The target is a response regulator transcription factor from Paenarthrobacter; the sequence shown may be only one domain of it. Response regulators are bacterial signalling proteins, typically switched by phosphorylation.

Target sequence: MSSPAVGGSAAIGHRAVVIEDDADIALLITIIMESMGYVVRTAQTGPAGIRAVQAVKPAVITTDLGLPGMTGLDVIAAIREYSDAPILVVSANHDPAAVELALRAGASGFLPKPFRPQALRSHVAGLDRGVMTSAQGEA

The site considered here combines helix and loop. One helix offers the greasy residues Ile25, Leu27, Leu28, Ile31 and Ile32, with Asp24 among them and Asp22 in the loop before it. Beside it lie His94 and a loop running through Lys113, Pro114, Phe115 and Arg116 into Pro117 and Gln118. So the surface is largely hydrophobic, with acidic charge at one edge and basic charge at another.

The binder is a nanobody of 116 residues, numbered straight along the chain rather than by an antibody scheme.

Starting design: EVKLVESGGGLVQPGGSLRLSCAASGSITRFLIMGWYRQTPGKQRDLVADIWPNGLTDYGDSVKGRFTISRDNTKNTVYLQMNSLKPEDTAVYYCYGFDLRAEEYWGQGTQVTVSS

Folding the sequences together gives this model.
């Protein structure tokens, strides 16, 4: 007789941290990433997100730029002090200057809001496999 | 079983208006994204409009300013108001939904024909 796998590496998916202050958008991002096999921790503020990244040591991070009290650029910089994990910026502000600043701060990619679910899946899959570090990288 | 059922399609003259509706029937689910796509023969489905849970909307470039998407979350219903219709808007229009389980749902499509 066999038991279903419980605990261990078979039950643990890739860990992700989602930093997003809008609860409905955080839920949308979370369910998409969970459908890809991620175990997701959400954070609604920059400081909470930074603490979550330290605690979880995720394989991938998403962050909004327009967080209350602390900009997403500051969040990226803080995370880069100790982590090389891919950071996908997910933001309604997709002015080329904002994209450039995010990439210089250490973001690995940029996905404008609103997005189709498959676009998020594609960006996350590409970053978790280490294919691209920015939207401006050359093919 | 959840079904998306479109209504409101038909034949209209250039410059006219139509209002599409799409309602979910069957099992109750919560859609996070609802929207409309369209397809002409031999081409891929193109985004017409979608609407997010927070009310954020996106529109295909060729319909901006002419089409308006809205939703009634209490009825799991999405609407597309199509004004200033052009012959190039002729297509089959499909309702789209993306639910809490990350499942995609498509309606059967409704024909919109814009012709003199």

Neither the structures nor the shifts in binding come from the bench; all are computed. Each variant below is built from the incumbent, the best-ranked design so far, and its changes are kept only if it ranks ahead.

## D99E

Q: Asp99 sits in CDR3 and makes only light contact with the target's Ile31. The change to Glu keeps the negative charge and lengthens the side chain. Would the D99E variant bind the target weaker than the incumbent, or stronger?

A: Weaker, by prediction, so Asp99 stays. Glu99 makes the same slight contact with Ile31, so the contacts don't explain the drop.

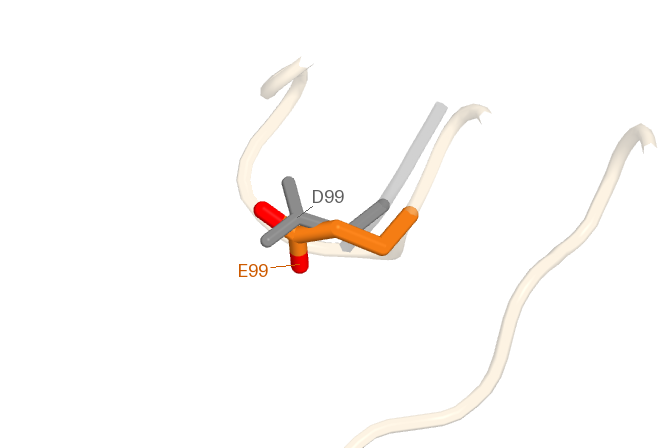
Close-up of D99E, with the old side chain in gray and the new one in orange; target residues would be blue, but none is close enough to be drawn. The close-ups each come from a single predicted structure, whose polar contacts are dashed; only those that persist from model to model count as bonds in the text.

## R30A with P53N

Q: Two changes come together. Arg30, in CDR1, forms a salt bridge with the target's Asp24, and Pro53, in CDR2, rests against the same residue. Is R30A with P53N something I'd regret ordering, binding-wise?

A: Probably; predicted binding gets much worse, and the incumbent stands. The model can't place either new residue reliably against the target. Alanine has no charge to offer Asp24, which may be part of the trouble, but the pair can't be untangled here.

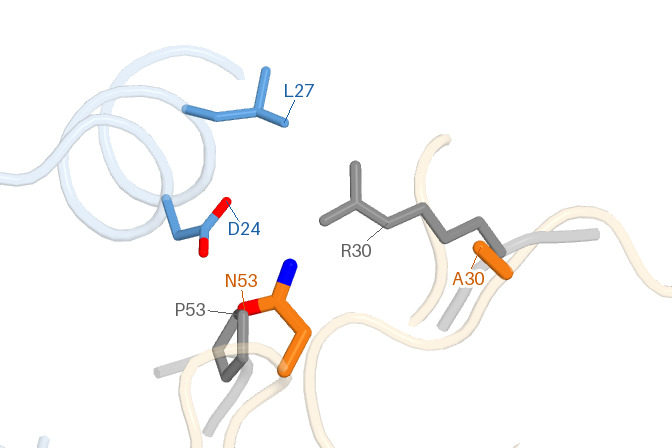
Close-up of R30A and P53N near the target's Asp24 and Leu27.

## W52I

Q: Trp52, in CDR2, lies across the target's Ile25, Leu28, Lys113, Pro114 and Phe115. The change swaps this large aromatic for a smaller, branched aliphatic. Where does the W52I variant stand relative to the incumbent?

A: Behind it, according to the prediction, so Trp52 stays. Ile52 only grazes Ile25 and Leu28 and loses the other three. Elsewhere, the binder's Leu47 now meets Arg116, while Asn54 leaves Ile25 and hydrogen-bonds to Asp22, with its backbone bonding to Asp24. Those gains apparently don't make up for the lost hydrophobic contact.

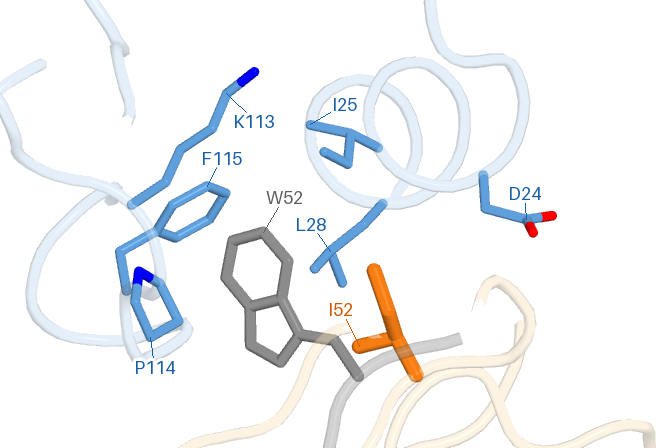
Close-up of W52I with the target's Asp24, Ile25, Leu28, Lys113, Pro114 and Phe115.

## W52F

Q: The same Trp52, with the same five target neighbours, now becomes Phe: still aromatic, but smaller. Would the W52F variant bind the target weaker than the incumbent, or stronger?

A: Stronger, the prediction says, so Phe52 is carried forward. It keeps contact with all five: Ile25, Leu28, Lys113, Pro114 and Phe115. That explains how Phe can stand in for Trp, but not why it ranks ahead.

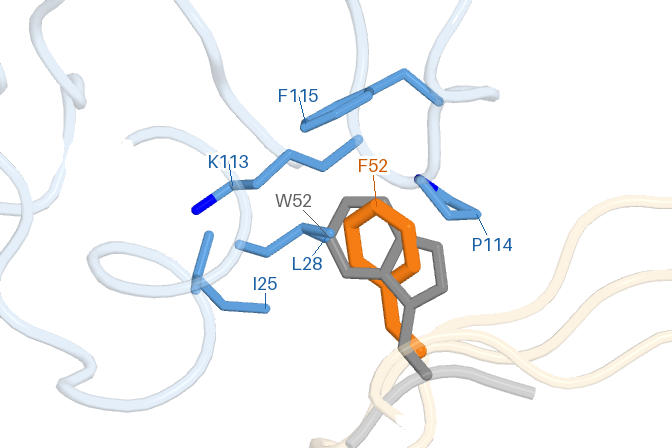
Close-up of W52F with the target's Ile25, Leu28, Lys113, Pro114 and Phe115.

## F52N with F98I

Q: Phe52 covers the five residues just named. Phe98, in CDR3, sits against the target's Leu28, Ile31, Ile32 and Pro117. Both aromatics go at once, one to a polar side chain and one to a smaller aliphatic. Is F52N with F98I something I'd regret ordering?

A: Very likely; predicted binding falls a long way, and both Phe residues stay. Neither replacement has a trustworthy position in the model. Putting polar Asn on a greasy surface is a plausible cause, but the share owed to F98I is unknown.

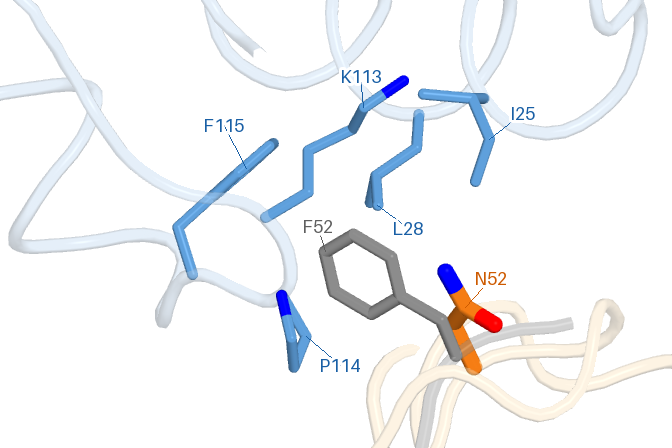
Close-up of F52N, laid onto the earlier design's pose, with the target's Ile25, Leu28, Lys113, Pro114 and Phe115.

## L100Y

Q: Leu100, in CDR3, nestles against the target's Leu27. The change to Tyr brings a bigger, aromatic side chain with a polar hydroxyl. Where does the L100Y variant stand relative to the incumbent?

A: Far behind it, as modelled, so Leu100 stays. Tyr100 touches Leu27 and Ile31 only lightly. In this pose, the bulkier, more polar side chain seems a poorer match for that greasy spot.

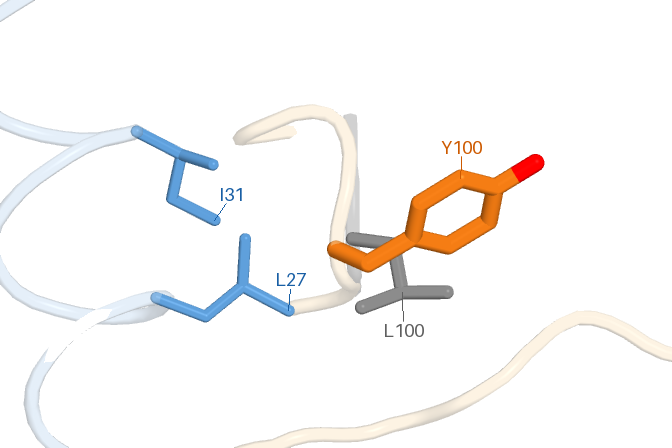
Close-up of L100Y with the target's Leu27 and Ile31.

## F52D with L56H

Q: Phe52 still covers Ile25, Leu28, Lys113, Pro114 and Phe115, while Leu56, also in CDR2, lies on Lys113 and Pro114. They become Asp and His. Would this variant bind the target weaker than the incumbent, or stronger?

A: Much weaker, by prediction, and neither change is kept. Asp52 holds on to Pro114 alone. His56 keeps Lys113 and Pro114 and adds the target's Ala92. The likelier culprit is the charged Asp, which can't replace Phe's hydrophobic contact, though the two changes weren't separated.

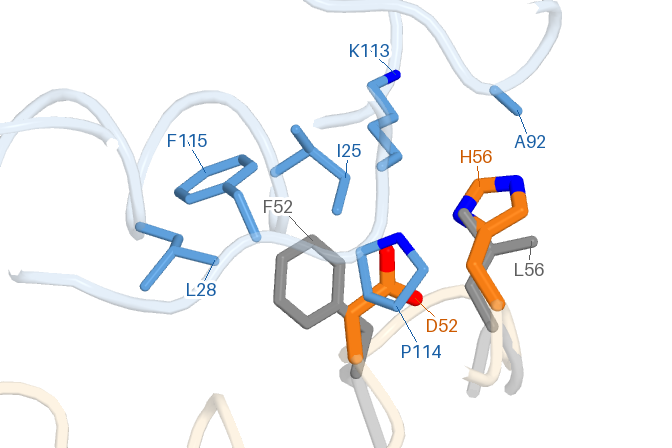
Close-up of F52D and L56H with the target's Ile25, Leu28, Ala92, Lys113, Pro114 and Phe115.

## F52Y with L56I

Q: These are gentler swaps at the same two positions and the same contacts: Phe52 gains a hydroxyl, and Leu56 becomes its isomer. Is F52Y with L56I something I'd regret ordering?

A: Yes, probably; the predicted loss is large, and the incumbent stands. Tyr52 hydrogen-bonds to the backbone of Phe115 and Arg116 but gives up Ile25 and Lys113. Ile56 keeps only Pro114. In CDR1 and CDR3, Leu32 loses Leu27 and Phe98 loses Ile31. The new hydrogen bonds apparently don't repay the lost hydrophobic contact.

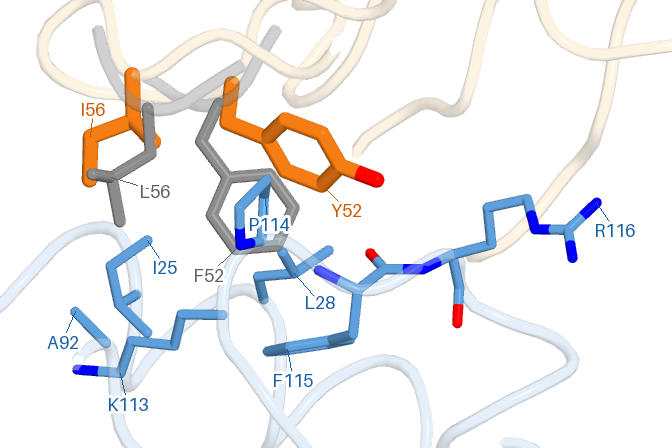
Close-up of F52Y and L56I with the target's Ile25, Leu28, Ala92, Lys113, Pro114, Phe115 and Arg116.

## R30K

Q: Arg30 still forms its salt bridge with the target's Asp24. Lys keeps the positive charge on a different end group. Where does the R30K variant stand relative to the incumbent?

A: Far behind, in the prediction, so Arg30 stays. Lys30 holds no lasting contact with the target. A positive charge alone seems not to be enough here; the salt bridge has to form.

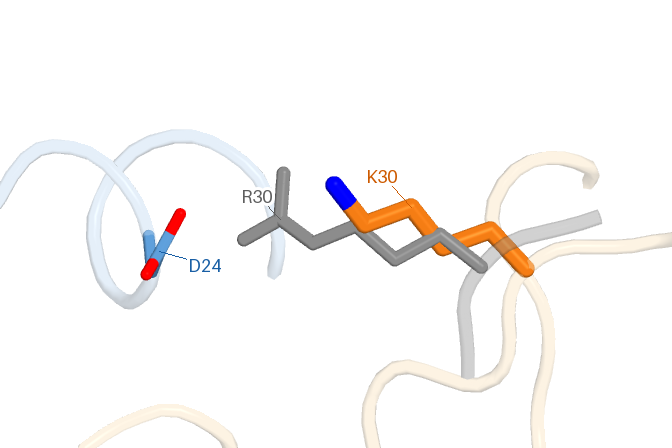
Close-up of R30K with the target's Asp24.

## R30G with F52W

Q: Arg30, bound to Asp24, loses its side chain entirely, while Phe52 reverts to the original Trp. Would this variant bind the target weaker than the incumbent, or stronger?

A: Much weaker, the model suggests, and both changes are dropped. Trp52 recovers the same five contacts as Phe52, but Gly30 has nothing to reach Asp24 with. Leu100 gains Ile31, while Leu32 loses Leu27 and Phe98 loses Ile31. The missing salt bridge is a reasonable suspect, though the pairing leaves it unproven.

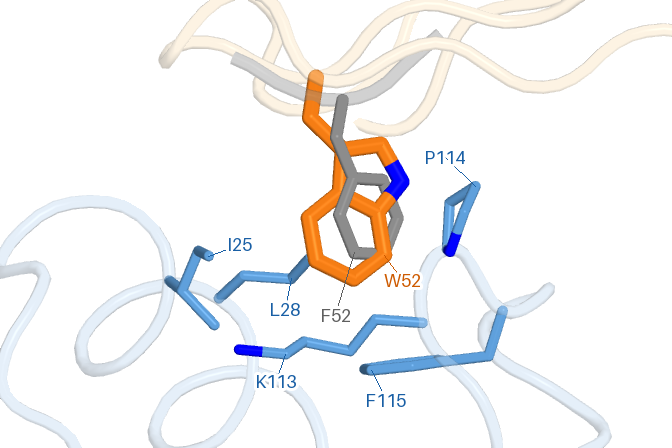
Close-up of F52W with the target's Ile25, Leu28, Lys113, Pro114 and Phe115.

## N54S

Q: Asn54, in CDR2, leans on the target's Ile25. Ser is smaller but still polar. Is N54S something I'd regret ordering, binding-wise?

A: No; predicted binding improves, and Ser54 is carried forward. Ser54 hydrogen-bonds to Asp24, and the whole pose shifts. Tyr37 now meets Arg116, and Leu47 meets Pro114 and Phe115. In exchange, Arg30 loses its salt bridge, Ile33 loses Pro117 and Phe52 loses Lys113. A small polar residue suits acidic Asp24, but with so much moving, that bond can't claim all the gain.

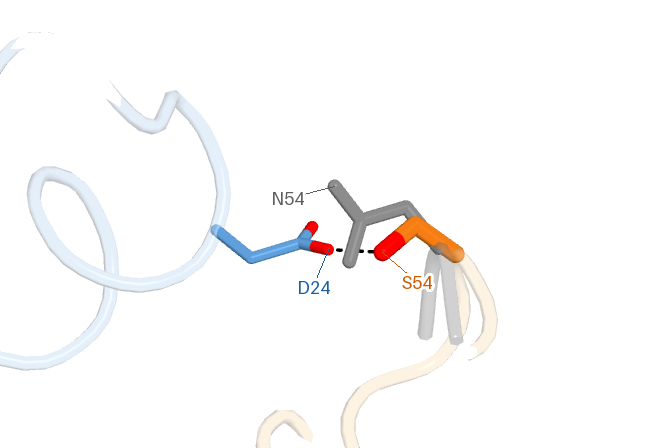
Close-up of N54S, with the old binder laid onto the new pose, beside the target's Asp24.

## L56R with L100Y

Q: In the shifted pose, Leu56 rests on the target's Ile25, and Leu100 only lightly meets Leu27 and Ile31. They become Arg and Tyr, the latter a change already tried alone in the earlier pose. Where does this variant stand relative to the incumbent?

A: Ahead of it, by prediction, so both changes are carried forward. Arg56 forms a salt bridge with Asp22 and also lies against Asp24 and Ile25. Tyr100 has the same light contacts as Leu100. Positive charge beside two acidic residues is the likelier source of the gain, but no variant isolates it.

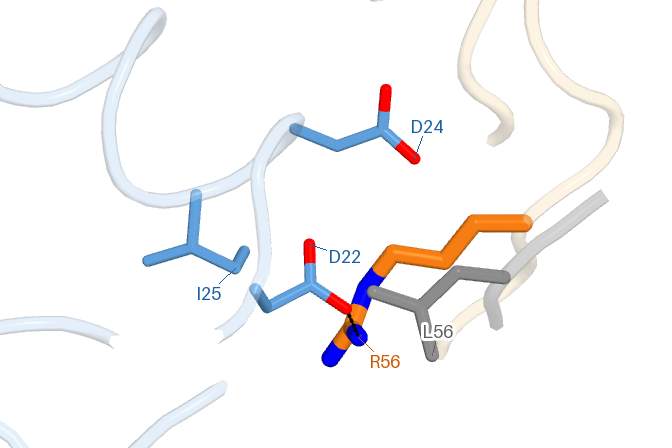
Close-up of L56R with the target's Asp22, Asp24 and Ile25.

## Y96M

Q: Tyr96, in CDR3, sits against the target's Pro117. Met is flexible and hydrophobic but not aromatic. Would the Y96M variant bind the target weaker than the incumbent, or stronger?

A: Probably neither; the two are predicted to be roughly equal, and Tyr96 stays. Met96 has only a faint contact with Pro117, so this contact seems to carry little weight.

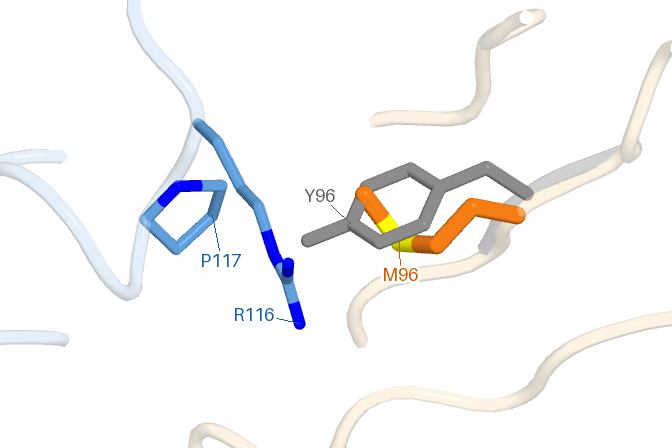
Close-up of Y96M with the target's Arg116 and Pro117.

## R56K

Q: Arg56 pairs with Asp22 and lies against Asp24 and Ile25. Lys is also positively charged. Is R56K something I'd regret ordering?

A: Not really; predicted binding is about unchanged, and Arg56 stays. Lys56 reproduces every contact, including the salt bridge, which suggests that either positive side chain serves here.

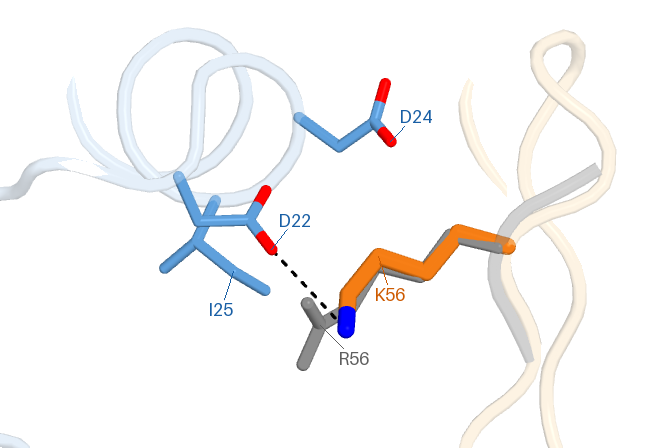
Close-up of R56K with the target's Asp22, Asp24 and Ile25.

## E104V

Q: Glu104, in CDR3, forms a salt bridge with the target's Arg116. Val is shorter and uncharged. Where does the E104V variant stand relative to the incumbent?

A: Far behind it, as predicted, so Glu104 stays. Val104 has no stable contact with the target. Phe98 and Tyr100 pick up Ile31, but Leu32 loses it and Tyr96 loses Pro117. Losing the charge that answers Arg116 is the likely reason.

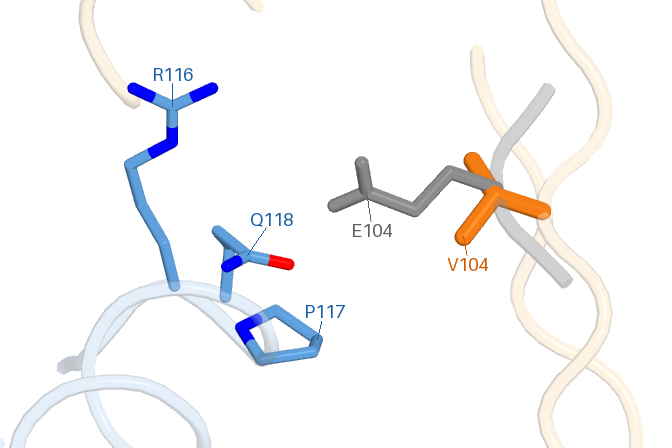
Close-up of E104V with the target's Arg116, Pro117 and Gln118.

## Y59L

Q: Tyr59, in CDR2, just brushes the target's Pro114. Leu removes both the ring and the hydroxyl. Would the Y59L variant bind the target weaker than the incumbent, or stronger?

A: Neither, most likely; they come out about level in the prediction, and Tyr59 stays. Leu59 brushes Pro114 in the same way, consistent with a position at the fringe of the interface.

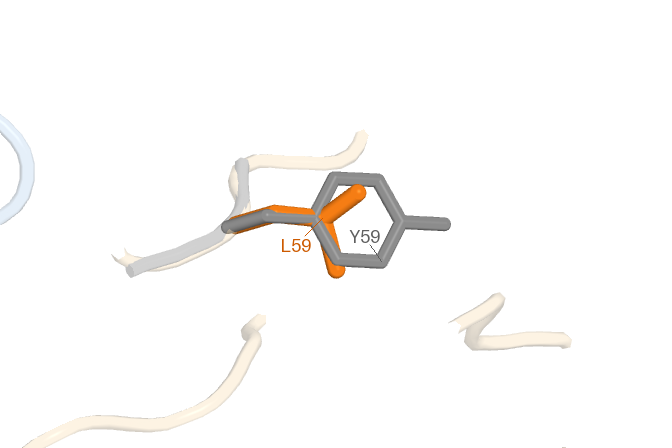
Close-up of Y59L, where no target residue is close enough to be drawn.

## D58R with Y59W

Q: Asp58, in CDR2, lies on the target's Pro114, and neighbouring Tyr59 brushes it. They become Arg and Trp, reversing one charge and enlarging one ring. Is this pair something I'd regret ordering?

A: Not especially; predicted binding is about the same, and neither change is kept. Arg58 stays on Pro114 and hydrogen-bonds to the backbone of Phe115, while Trp59 touches Pro114 as lightly as before. Phe98 and Tyr100 gain Ile31 as Leu32 loses it. These rearrangements bring no clear net benefit.

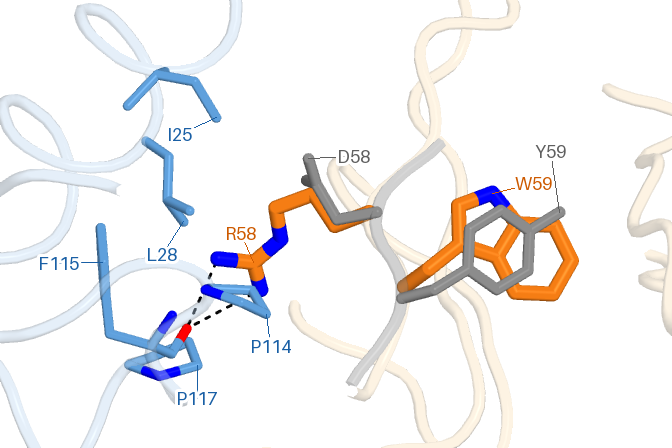
Close-up of D58R and Y59W with the target's Ile25, Leu28, Pro114, Phe115 and Pro117.

## The design that remains

The overall best carries W52F, N54S, L56R and L100Y. It is predicted to bind far better than the start, and its modelled interface is confident.

Final design: EVKLVESGGGLVQPGGSLRLSCAASGSITRFLIMGWYRQTPGKQRDLVADIFPSGRTDYGDSVKGRFTISRDNTKNTVYLQMNSLKPEDTAVYYCYGFDYRAEEYWGQGTQVTVSS

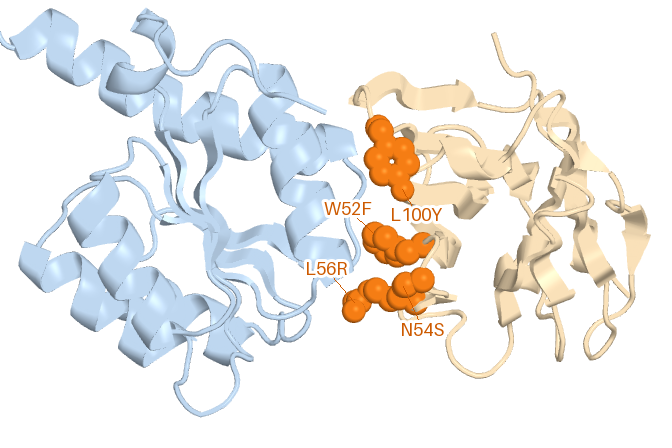
The whole final complex, with the target in pale blue, the binder in pale orange and the side chains that differ from the start as orange spheres.

## What this target wants from a binder

The predictions favor a hydrophobic core with charges matched at its edges. At position 52, Phe does best, covering Ile25 and Leu28. Trp is workable but ranks behind, and Ile is worse still than Trp. Asn, Asp and Tyr appear only in variants that fall far back, each alongside a second change. Phe98 belongs to the same greasy core, but its one test was paired with F52N, so its own weight is unknown. Leu32 and Ile33 also touch the helix and were never varied.

At the acidic edge, position 56 favors a positive side chain, Arg or Lys, facing Asp22, though Arg56 arrived together with L100Y. Position 54 favors small, polar Ser near Asp24. At the basic edge, position 104 needs a negative charge: Glu meets Arg116, and Val costs a great deal.

Some lessons depend on the pose. Arg30 mattered when it held Asp24, but that salt bridge is gone from the final model, and the position wasn't tested again. Tyr100 did badly alone in the earlier pose, yet belongs to the best design. Asp99 is better left alone, for reasons the contacts don't show. Positions 58, 59 and 96 tolerate change.

What to avoid, then, is polar or charged residues in place of the aromatic at 52, and loss of the charge at 104.